Designing a minibinder for a BsuPI domain

An exposed stretch of protein strand poses a mixed chemical problem. Its backbone needs hydrogen bond partners to replace the water it gives up, while its oily and charged side chains each need suitable neighbours. The target here is a BsuPI domain-containing intracellular proteinase inhibitor from Bacillaceae, and the binder has 92 residues. All structures and binding effects below are computed predictions, not laboratory measurements.

The target sequence: MKKTLLFLCIILLSACTNKTDEGKEVTAPMEKTNQVLLKASAEGSADQAVLKLIIQNDTDIKKTFSFQTGQTYELTVLDSEGKEMYKYSKGKMFTQALREIALEPGEKKVYQEVWGYDKKVSPGEYKVIAVFLGKEKGGETLTAKGTLEIPES

The starting binder: PPKTLEEAYREADRVLNRRYADADEFEREAARLDDRLRALLAANPGNEEIRRLIADMRVFARVGVAYYRKAARDPGLGPPPRFVFPGDPRDQ

This is the structural model for those sequences.
Amino acid sequence: MKKTLLFLCIILLSACTNKTDEGKEVTAPMEKTNQVLLKASAEGSADQAVLKLIIQNDTDIKKTFSFQTGQTYELTVLDSEGKEMYKYSKGKMFTQALREIALEPGEKKVYQEVWGYDKKVSPGEYKVIAVFLGKEKGGETLTAKGTLEIPES
Amino acid sequence: PPKTLEEAYREADRVLNRRYADADEFEREAARLDDRLRALLAANPGNEEIRRLIADMRVFARVGVAYYRKAARDPGLGPPPRFVFPGDPRDQ
Repeated sequence: MKKTLLFLCIILLSACTNKTDEGKEVTAPMEKTNQVLLKASAEGSADQAVLKLIIQNDTDIKKTFSFQTGQTYELTVLDSEGKEMYKYSKGKMFTQALREIALEPGEKKVYQEVWGYDKKVSPGEYKVIAVFLGKEKGGETLTAKGTLEIPES
Repeated sequence: PPKTLEEAYREADRVLNRRYADADEFEREAARLDDRLRALLAANPGNEEIRRLIADMRVFARVGVAYYRKAARDPGLGPPPRFVFPGDPRDQ
């Protein structure tokens, strides 16, 4: 039994040294991360961008997230210099409702926002920051980063 | 009047986020919305979600009245806030 624990420690050390921040090669089967996953994606066109926040419960346990307001997520788009081009919450007022969202094992939710450019935006690469504002008991807020490409008009 | 909670959220979103000429018009339409939501609650007594919606709508209505009054005195004031309910259809 002790030698089995030592073997598991060696495996964990290998996983820790495999730069988990780099991606799939260190996470053997991609479907079995045993954590809640947050992803940000974006698709840009000449006059608008579609921004998505995707949250998935990749665990075997029901996950419950608590919120203190009606704001479920935040989406921010930054240019290459860090200037805020878009923020979902700007110009909005949310309820002060205490509420919960539950994700069953394997459940995925997709949140989508459309950013219509009020002013001309330069073509190029933009950063997308997605925050899921719900928290598990004793947990931290989940954050994800993505990229938005705005094509030439 | 709305017959379901989902219809009530859509009605509240539409009424509170419409552009109005002044504070009096906004307040009248908010009061009419309040009447319709109370009728829904009366048809579904004990429904905490409807009661919560009414409470939230009343908070937003007070903020909206204050906005329209300030806008009457300040032509450079930006657009009104968009009031977001937890069941907003755009949240999927």

At the outset, a short binder strand pairs with the target backbone at Gly91 and Met93, while the binder's third helix lies over target residues Met93, Phe94, Thr95 and Ala97. Every swap is in the binder, and each variant is built from and compared with the template, the best design so far.

The binder's Phe83, in the strand, rests against target Met93. Would swapping phenylalanine 83 to leucine tighten or loosen the grip? Loosen it, the model predicts. Leucine still meets the methionine, and binder Pro81 gains contacts with target Lys92 and Met93. A broad aromatic ring probably fits against the flexible, sulfur-containing chain better than a smaller, branched group.

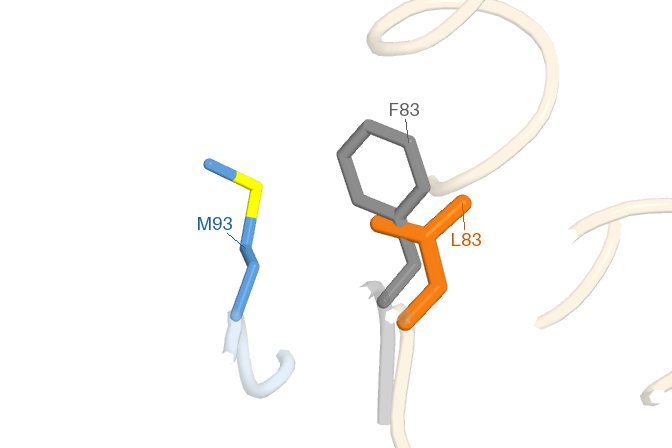
Phenylalanine 83 to leucine beside target Met93, with the old side chain gray, the new one orange and target residues blue. Only one of the repeated predictions is pictured each time, with dashes for its possible hydrogen bonds; the text follows the consensus of the predictions, so the two can differ.

Does the binder stick better with proline 80 to isoleucine, phenylalanine 83 to tryptophan and valine 84 to asparagine? Pro80 has no steady target contact, Phe83 touches target Met93, and Val84 lies against target Lys92 and Phe94 while pairing with the Met93 backbone. No, predicted binding is far worse, and the model cannot place the binder reliably. A bulkier ring or a polar group among oily neighbours could be responsible, but the swaps cannot be separated.

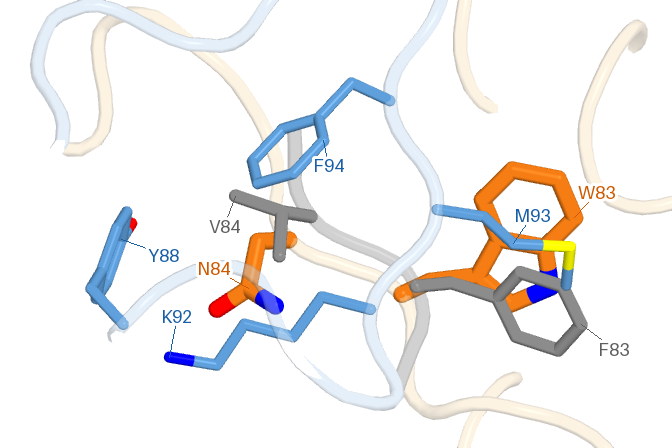
Valine 84 to asparagine and phenylalanine 83 to tryptophan, with target Tyr88, Lys92, Met93 and Phe94.

Binder Arg82 makes backbone hydrogen bonds to target Gly91 and Met93. What is the net effect of arginine 82 to glutamate? A predicted gain in binding. The backbone bonds stay, and the glutamate lies along target Lys92 and forms a salt bridge with it, while binder Asp91 picks up target Tyr111. Trading a positive charge for a negative one beside a lysine is the likely benefit. This variant becomes the template.

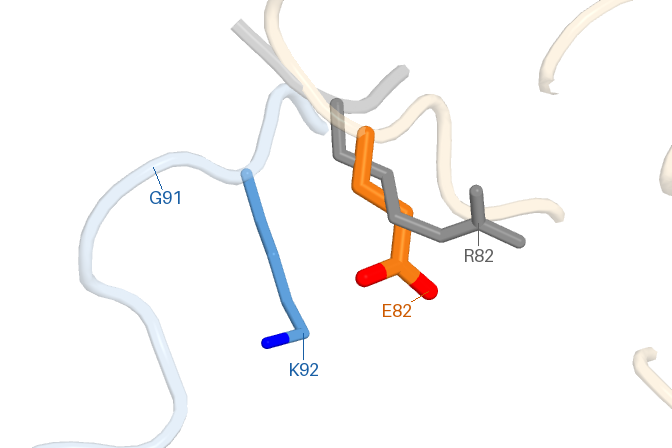
Arginine 82 to glutamate, with target Gly91 and Lys92.

Were the binder to carry phenylalanine 83 to aspartate, changing the ring that covers target Met93, how would it fare? Far worse than the template in the prediction, with no dependable binding arrangement. Aspartate offers little oily surface and is costly to shield from water, which may explain why it does even less well than leucine did.

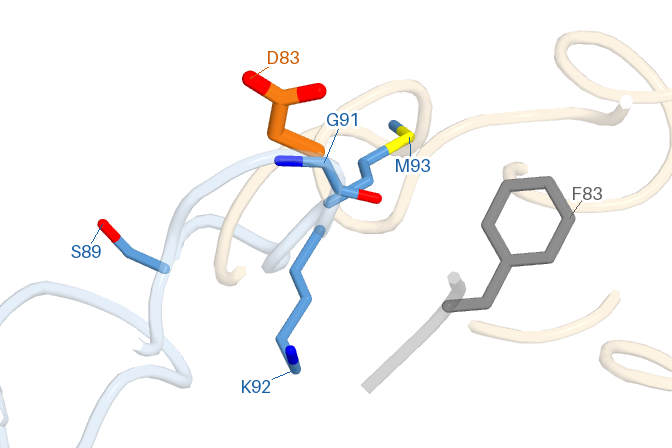
Phenylalanine 83 to aspartate, overlaid on the template's pose, with target Ser89, Gly91, Lys92 and Met93.

In the third helix, Arg52 grazes target Leu98, Val59 grazes target Met93, and Val63 sits firmly against that methionine. Would skipping arginine 52 to histidine, valine 59 to alanine and valine 63 to leucine mean missing a better binder? No, predicted binding declines. Leu63 keeps the methionine contact and binder Pro81 gains one, but His52 and Ala59 lose touch with the target. Those light contacts may matter, though no single swap can be blamed.

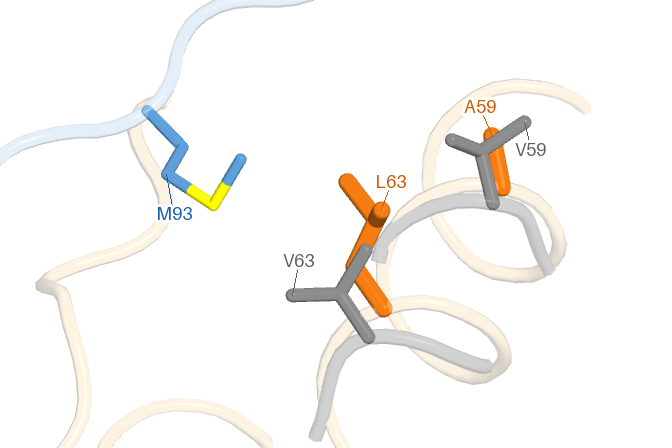
Valine 63 to leucine and valine 59 to alanine around target Met93.

Would arginine 52 to histidine, aspartate 56 to leucine and aspartate 91 to glutamate strengthen or weaken the hold? The old residues touch target Leu98 (lightly), Thr95 and Tyr111, respectively. The model expects a weaker hold. Leu56 still meets Thr95, but His52 and Glu91 have no steady partners, and binder Phe60 loses target Phe94. The cost plausibly comes from this thinning of contacts.

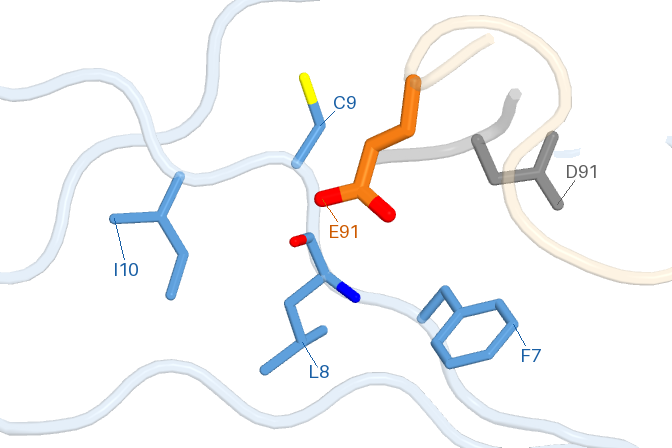
Aspartate 91 to glutamate, with the template overlaid on the variant's pose and target Phe7, Leu8, Cys9 and Ile10 drawn.

Binder Leu53 and Gly64 make no lasting target contact, and the terminal Gln92 brushes target Lys109 and Val110. Do leucine 53 to tyrosine, glycine 64 to isoleucine and glutamine 92 to aspartate improve binding? No, it is predicted to be much worse. None of the new residues engages the target, although binder Asp56 gains a hydrogen bond to the target's Gln96 backbone and Pro81 reaches Met93. The contacts do not explain so large a drop; added bulk may disturb the binder's own fold.

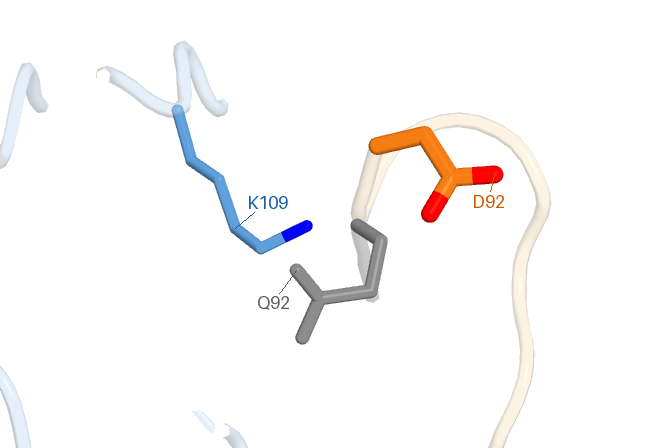
Glutamine 92 to aspartate and target Lys109, with the template overlaid on the variant's pose.

What do arginine 32 to glutamate, proline 81 to leucine and proline 89 to alanine add up to? Of the old residues, only Pro81, just before the strand, touches the target, lightly at Gly91 and Met93. The result is a net gain in predicted binding. Leu81 settles against both, while Glu32 and Ala89 make no steady contact. Binder Val84 adds a backbone bond to target Thr95, Phe85 leans on that threonine, and Asp56 bonds to the target's Gln96 backbone. Better coverage of the methionine and longer strand pairing are plausible causes, but the credit belongs to the trio, and all three pass into the template.

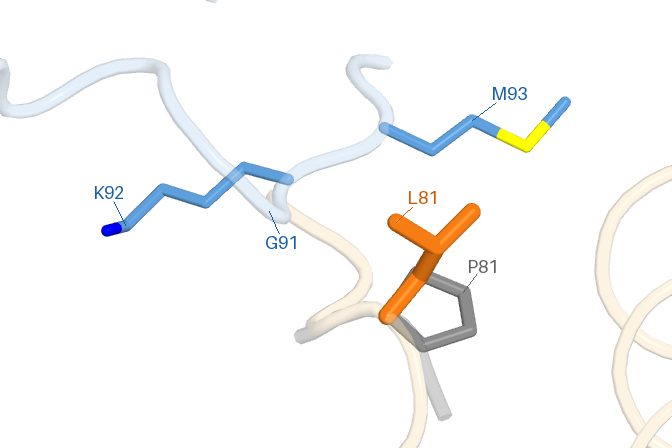
Proline 81 to leucine, with target Gly91, Lys92 and Met93.

Binder Val63 and Phe83 both contact target Met93, and Phe85 contacts target Thr95. How would valine 63 to methionine, phenylalanine 83 to tyrosine and phenylalanine 85 to histidine fare? Far worse than the template, by the model's estimate. Met63 only skims Met93, Tyr83 moves to Thr95, and His85 just reaches target Gly70 and Thr95. Binder Val59 closes on the methionine, but Phe60 loses target Phe94 and Thr95. Together the swaps seem to unsettle the oily centre of the interface.

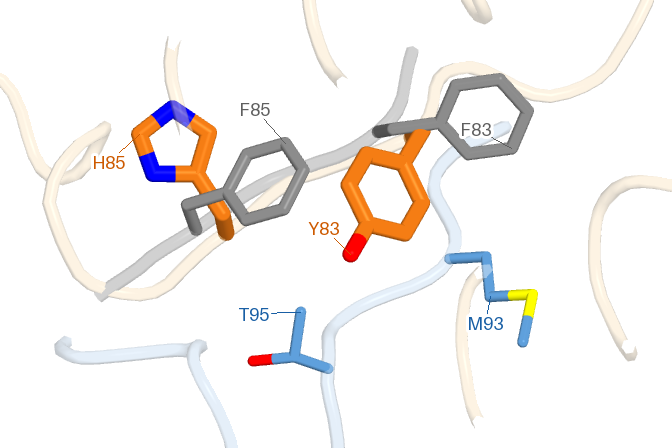
Phenylalanine 83 to tyrosine and phenylalanine 85 to histidine, with target Met93 and Thr95.

Binder Asp56 touches target Thr95 and hydrogen bonds to the Gln96 backbone. Would passing over aspartate 56 to serine mean missing a better binder? Yes, the variant is predicted to bind better, and it becomes the template. Serine keeps both interactions. Binder Glu49 now lies against target Leu98 and bonds to its backbone, while Pro86 trades target Thr95 for Ala97. A small, neutral hydroxyl may let the helix settle without burying a charge.

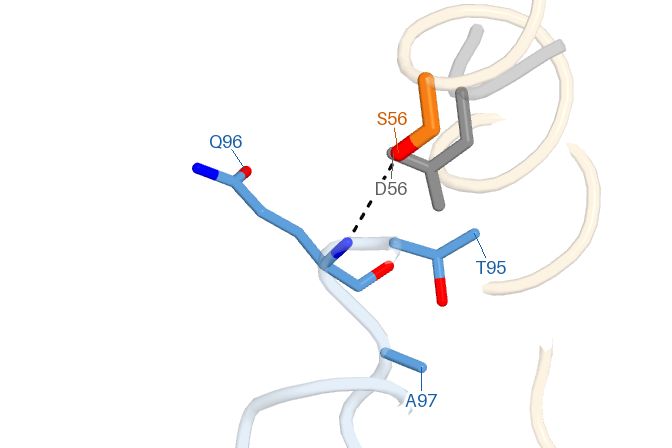
Aspartate 56 to serine, with target Thr95, Gln96 and Ala97.

Would valine 84 to alanine tighten or loosen the grip? The valine lies against target Lys92 and Phe94 and pairs with the backbone of Met93 and Thr95. Loosen it greatly, according to the prediction. Alanine retains all those partners, though binder Glu49 loses target Leu98 and Pro86 loses Ala97. Valine's branched side chain favors strand geometry and fills more space, so the same contacts are probably less snug with alanine.

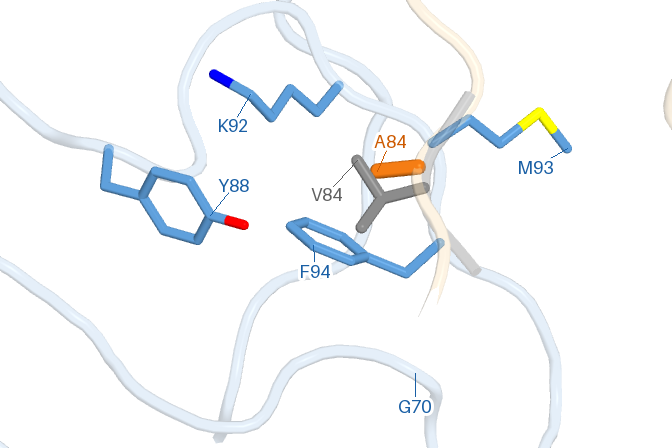
Valine 84 to alanine, with target Gly70, Tyr88, Lys92, Met93 and Phe94.

Binder Val59 brushes target Met93, Pro86 nestles among target Gly70, Ala97 and Arg99, and Ala89 now touches target Tyr111. Does the binder stick better with valine 59 to tryptophan, proline 86 to leucine and alanine 89 to glutamate? No, modelled binding falls sharply. Trp59 makes fuller contact with Met93, but Leu86 keeps only a glancing touch on Gly70, Glu89 loses the tyrosine, and binder Glu49 loses target Leu98. The losses along the loop may outweigh anything the tryptophan adds.

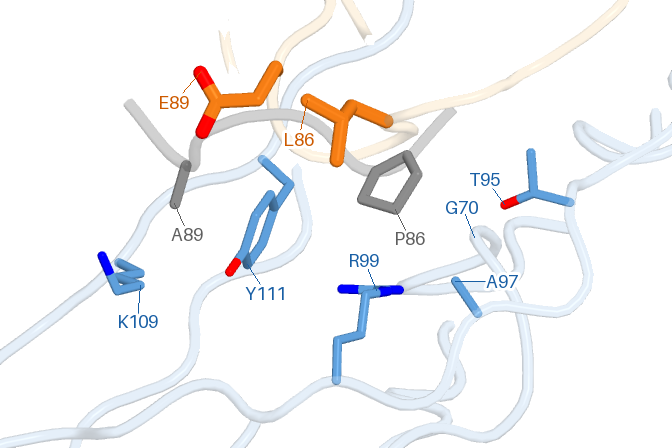
Proline 86 to leucine and alanine 89 to glutamate, with target Gly70, Thr95, Ala97, Arg99, Lys109 and Tyr111.

Binder Glu49 rests on target Leu98 and bonds to its backbone. What is the net effect of glutamate 49 to serine? Essentially none on predicted binding, so the template stays. Serine only grazes Leu98, and binder Ala89 loses target Tyr111. These peripheral contacts appear to contribute little, which suggests that losing Glu49's contacts is not the main cause of the two preceding drops.

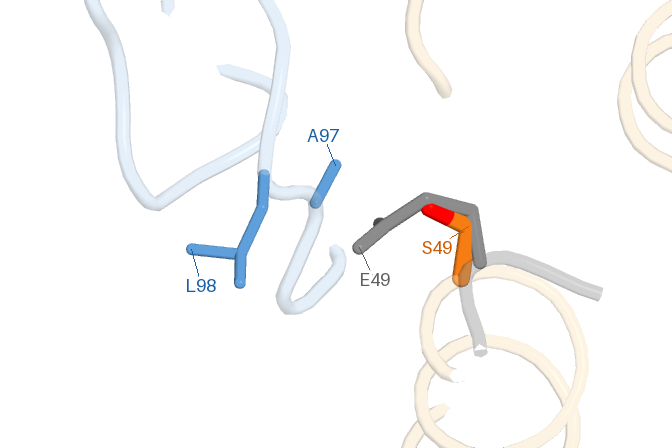
Glutamate 49 to serine, with target Ala97 and Leu98.

Were the binder to carry leucine 81 to valine, valine 84 to isoleucine and proline 86 to tyrosine, how would it compare? On the target, Leu81 covers Gly91 and Met93, Val84 meets Lys92 and Phe94, and Pro86 meets Gly70, Ala97 and Arg99. It is expected to bind far worse. Val81 shifts from Gly91 to Lys92, Ile84 keeps valine's partners, and Tyr86 holds only Arg99, while binder Glu49 again loses Leu98. The proline's lost fit is a suspect, though the other swaps could contribute.

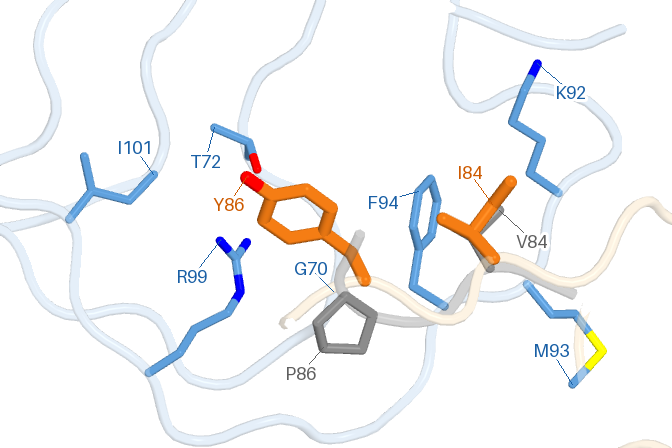
Valine 84 to isoleucine and proline 86 to tyrosine, with target residues including Gly70, Lys92, Phe94 and Arg99.

Would leaving out proline 86 to glutamate, at that same spot beside target Gly70, Ala97 and Arg99, mean missing a better binder? No, predicted binding declines. Glutamate touches only Gly70 and forms no salt bridge with the arginine. The binder shifts, bringing Leu81 against target Lys92 and taking Glu49 and Arg52 off target Leu98. Proline's compact, rigid ring probably shapes this loop in a way that none of its tested replacements does.

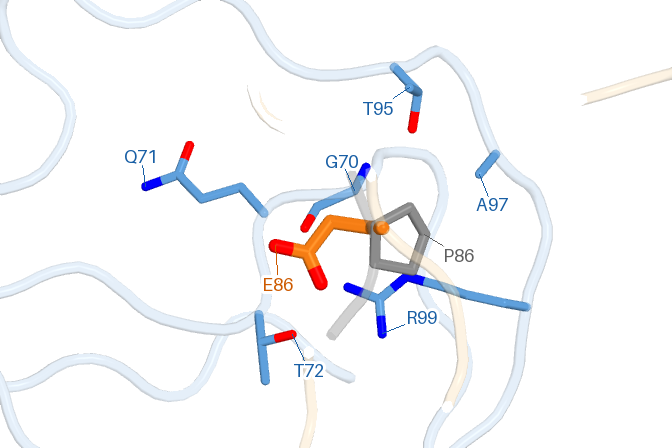
Proline 86 to glutamate, with target Gly70, Gln71, Thr72, Thr95, Ala97 and Arg99.

The best design overall is the template completed by aspartate 56 to serine, which also carries Glu32, Leu81, Glu82 and Ala89. It is predicted to bind far better than the start, and its interface is modelled with confidence.

Its sequence: PPKTLEEAYREADRVLNRRYADADEFEREAAELDDRLRALLAANPGNEEIRRLIASMRVFARVGVAYYRKAARDPGLGPPLEFVFPGDARDQ

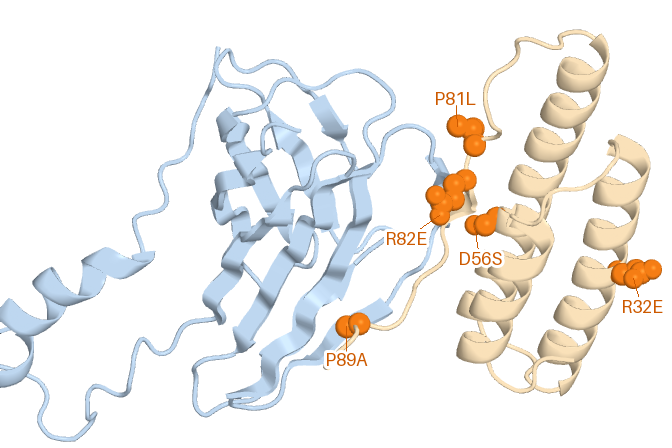
The final complex, with the target pale blue, the binder pale orange and side chains that differ from the start as orange spheres.

For this target, the predictions favor a binder strand that pairs with the backbone at Gly91, Met93 and Thr95, with oily side chains around Met93. In the binder, that means phenylalanine at 83, supported by Phe60, Val63 and Leu81, although those three are never tested alone. Position 82 favors an acid facing target Lys92, position 84 a valine against target Lys92 and Phe94, and position 86 a proline beside target Ala97 and Arg99. Position 56 favors a small, neutral hydrogen bonder for the target's Gln96 backbone. At the edges, position 49 tolerates serine, and the tail's bonds from binder Arg90 to target Val110 and binder Asp91 to target Lys109 are of uncertain value. The predictions argue against shrinking or charging position 83, trimming Val84 and replacing Pro86, and they give no support to adding bulk along the third helix.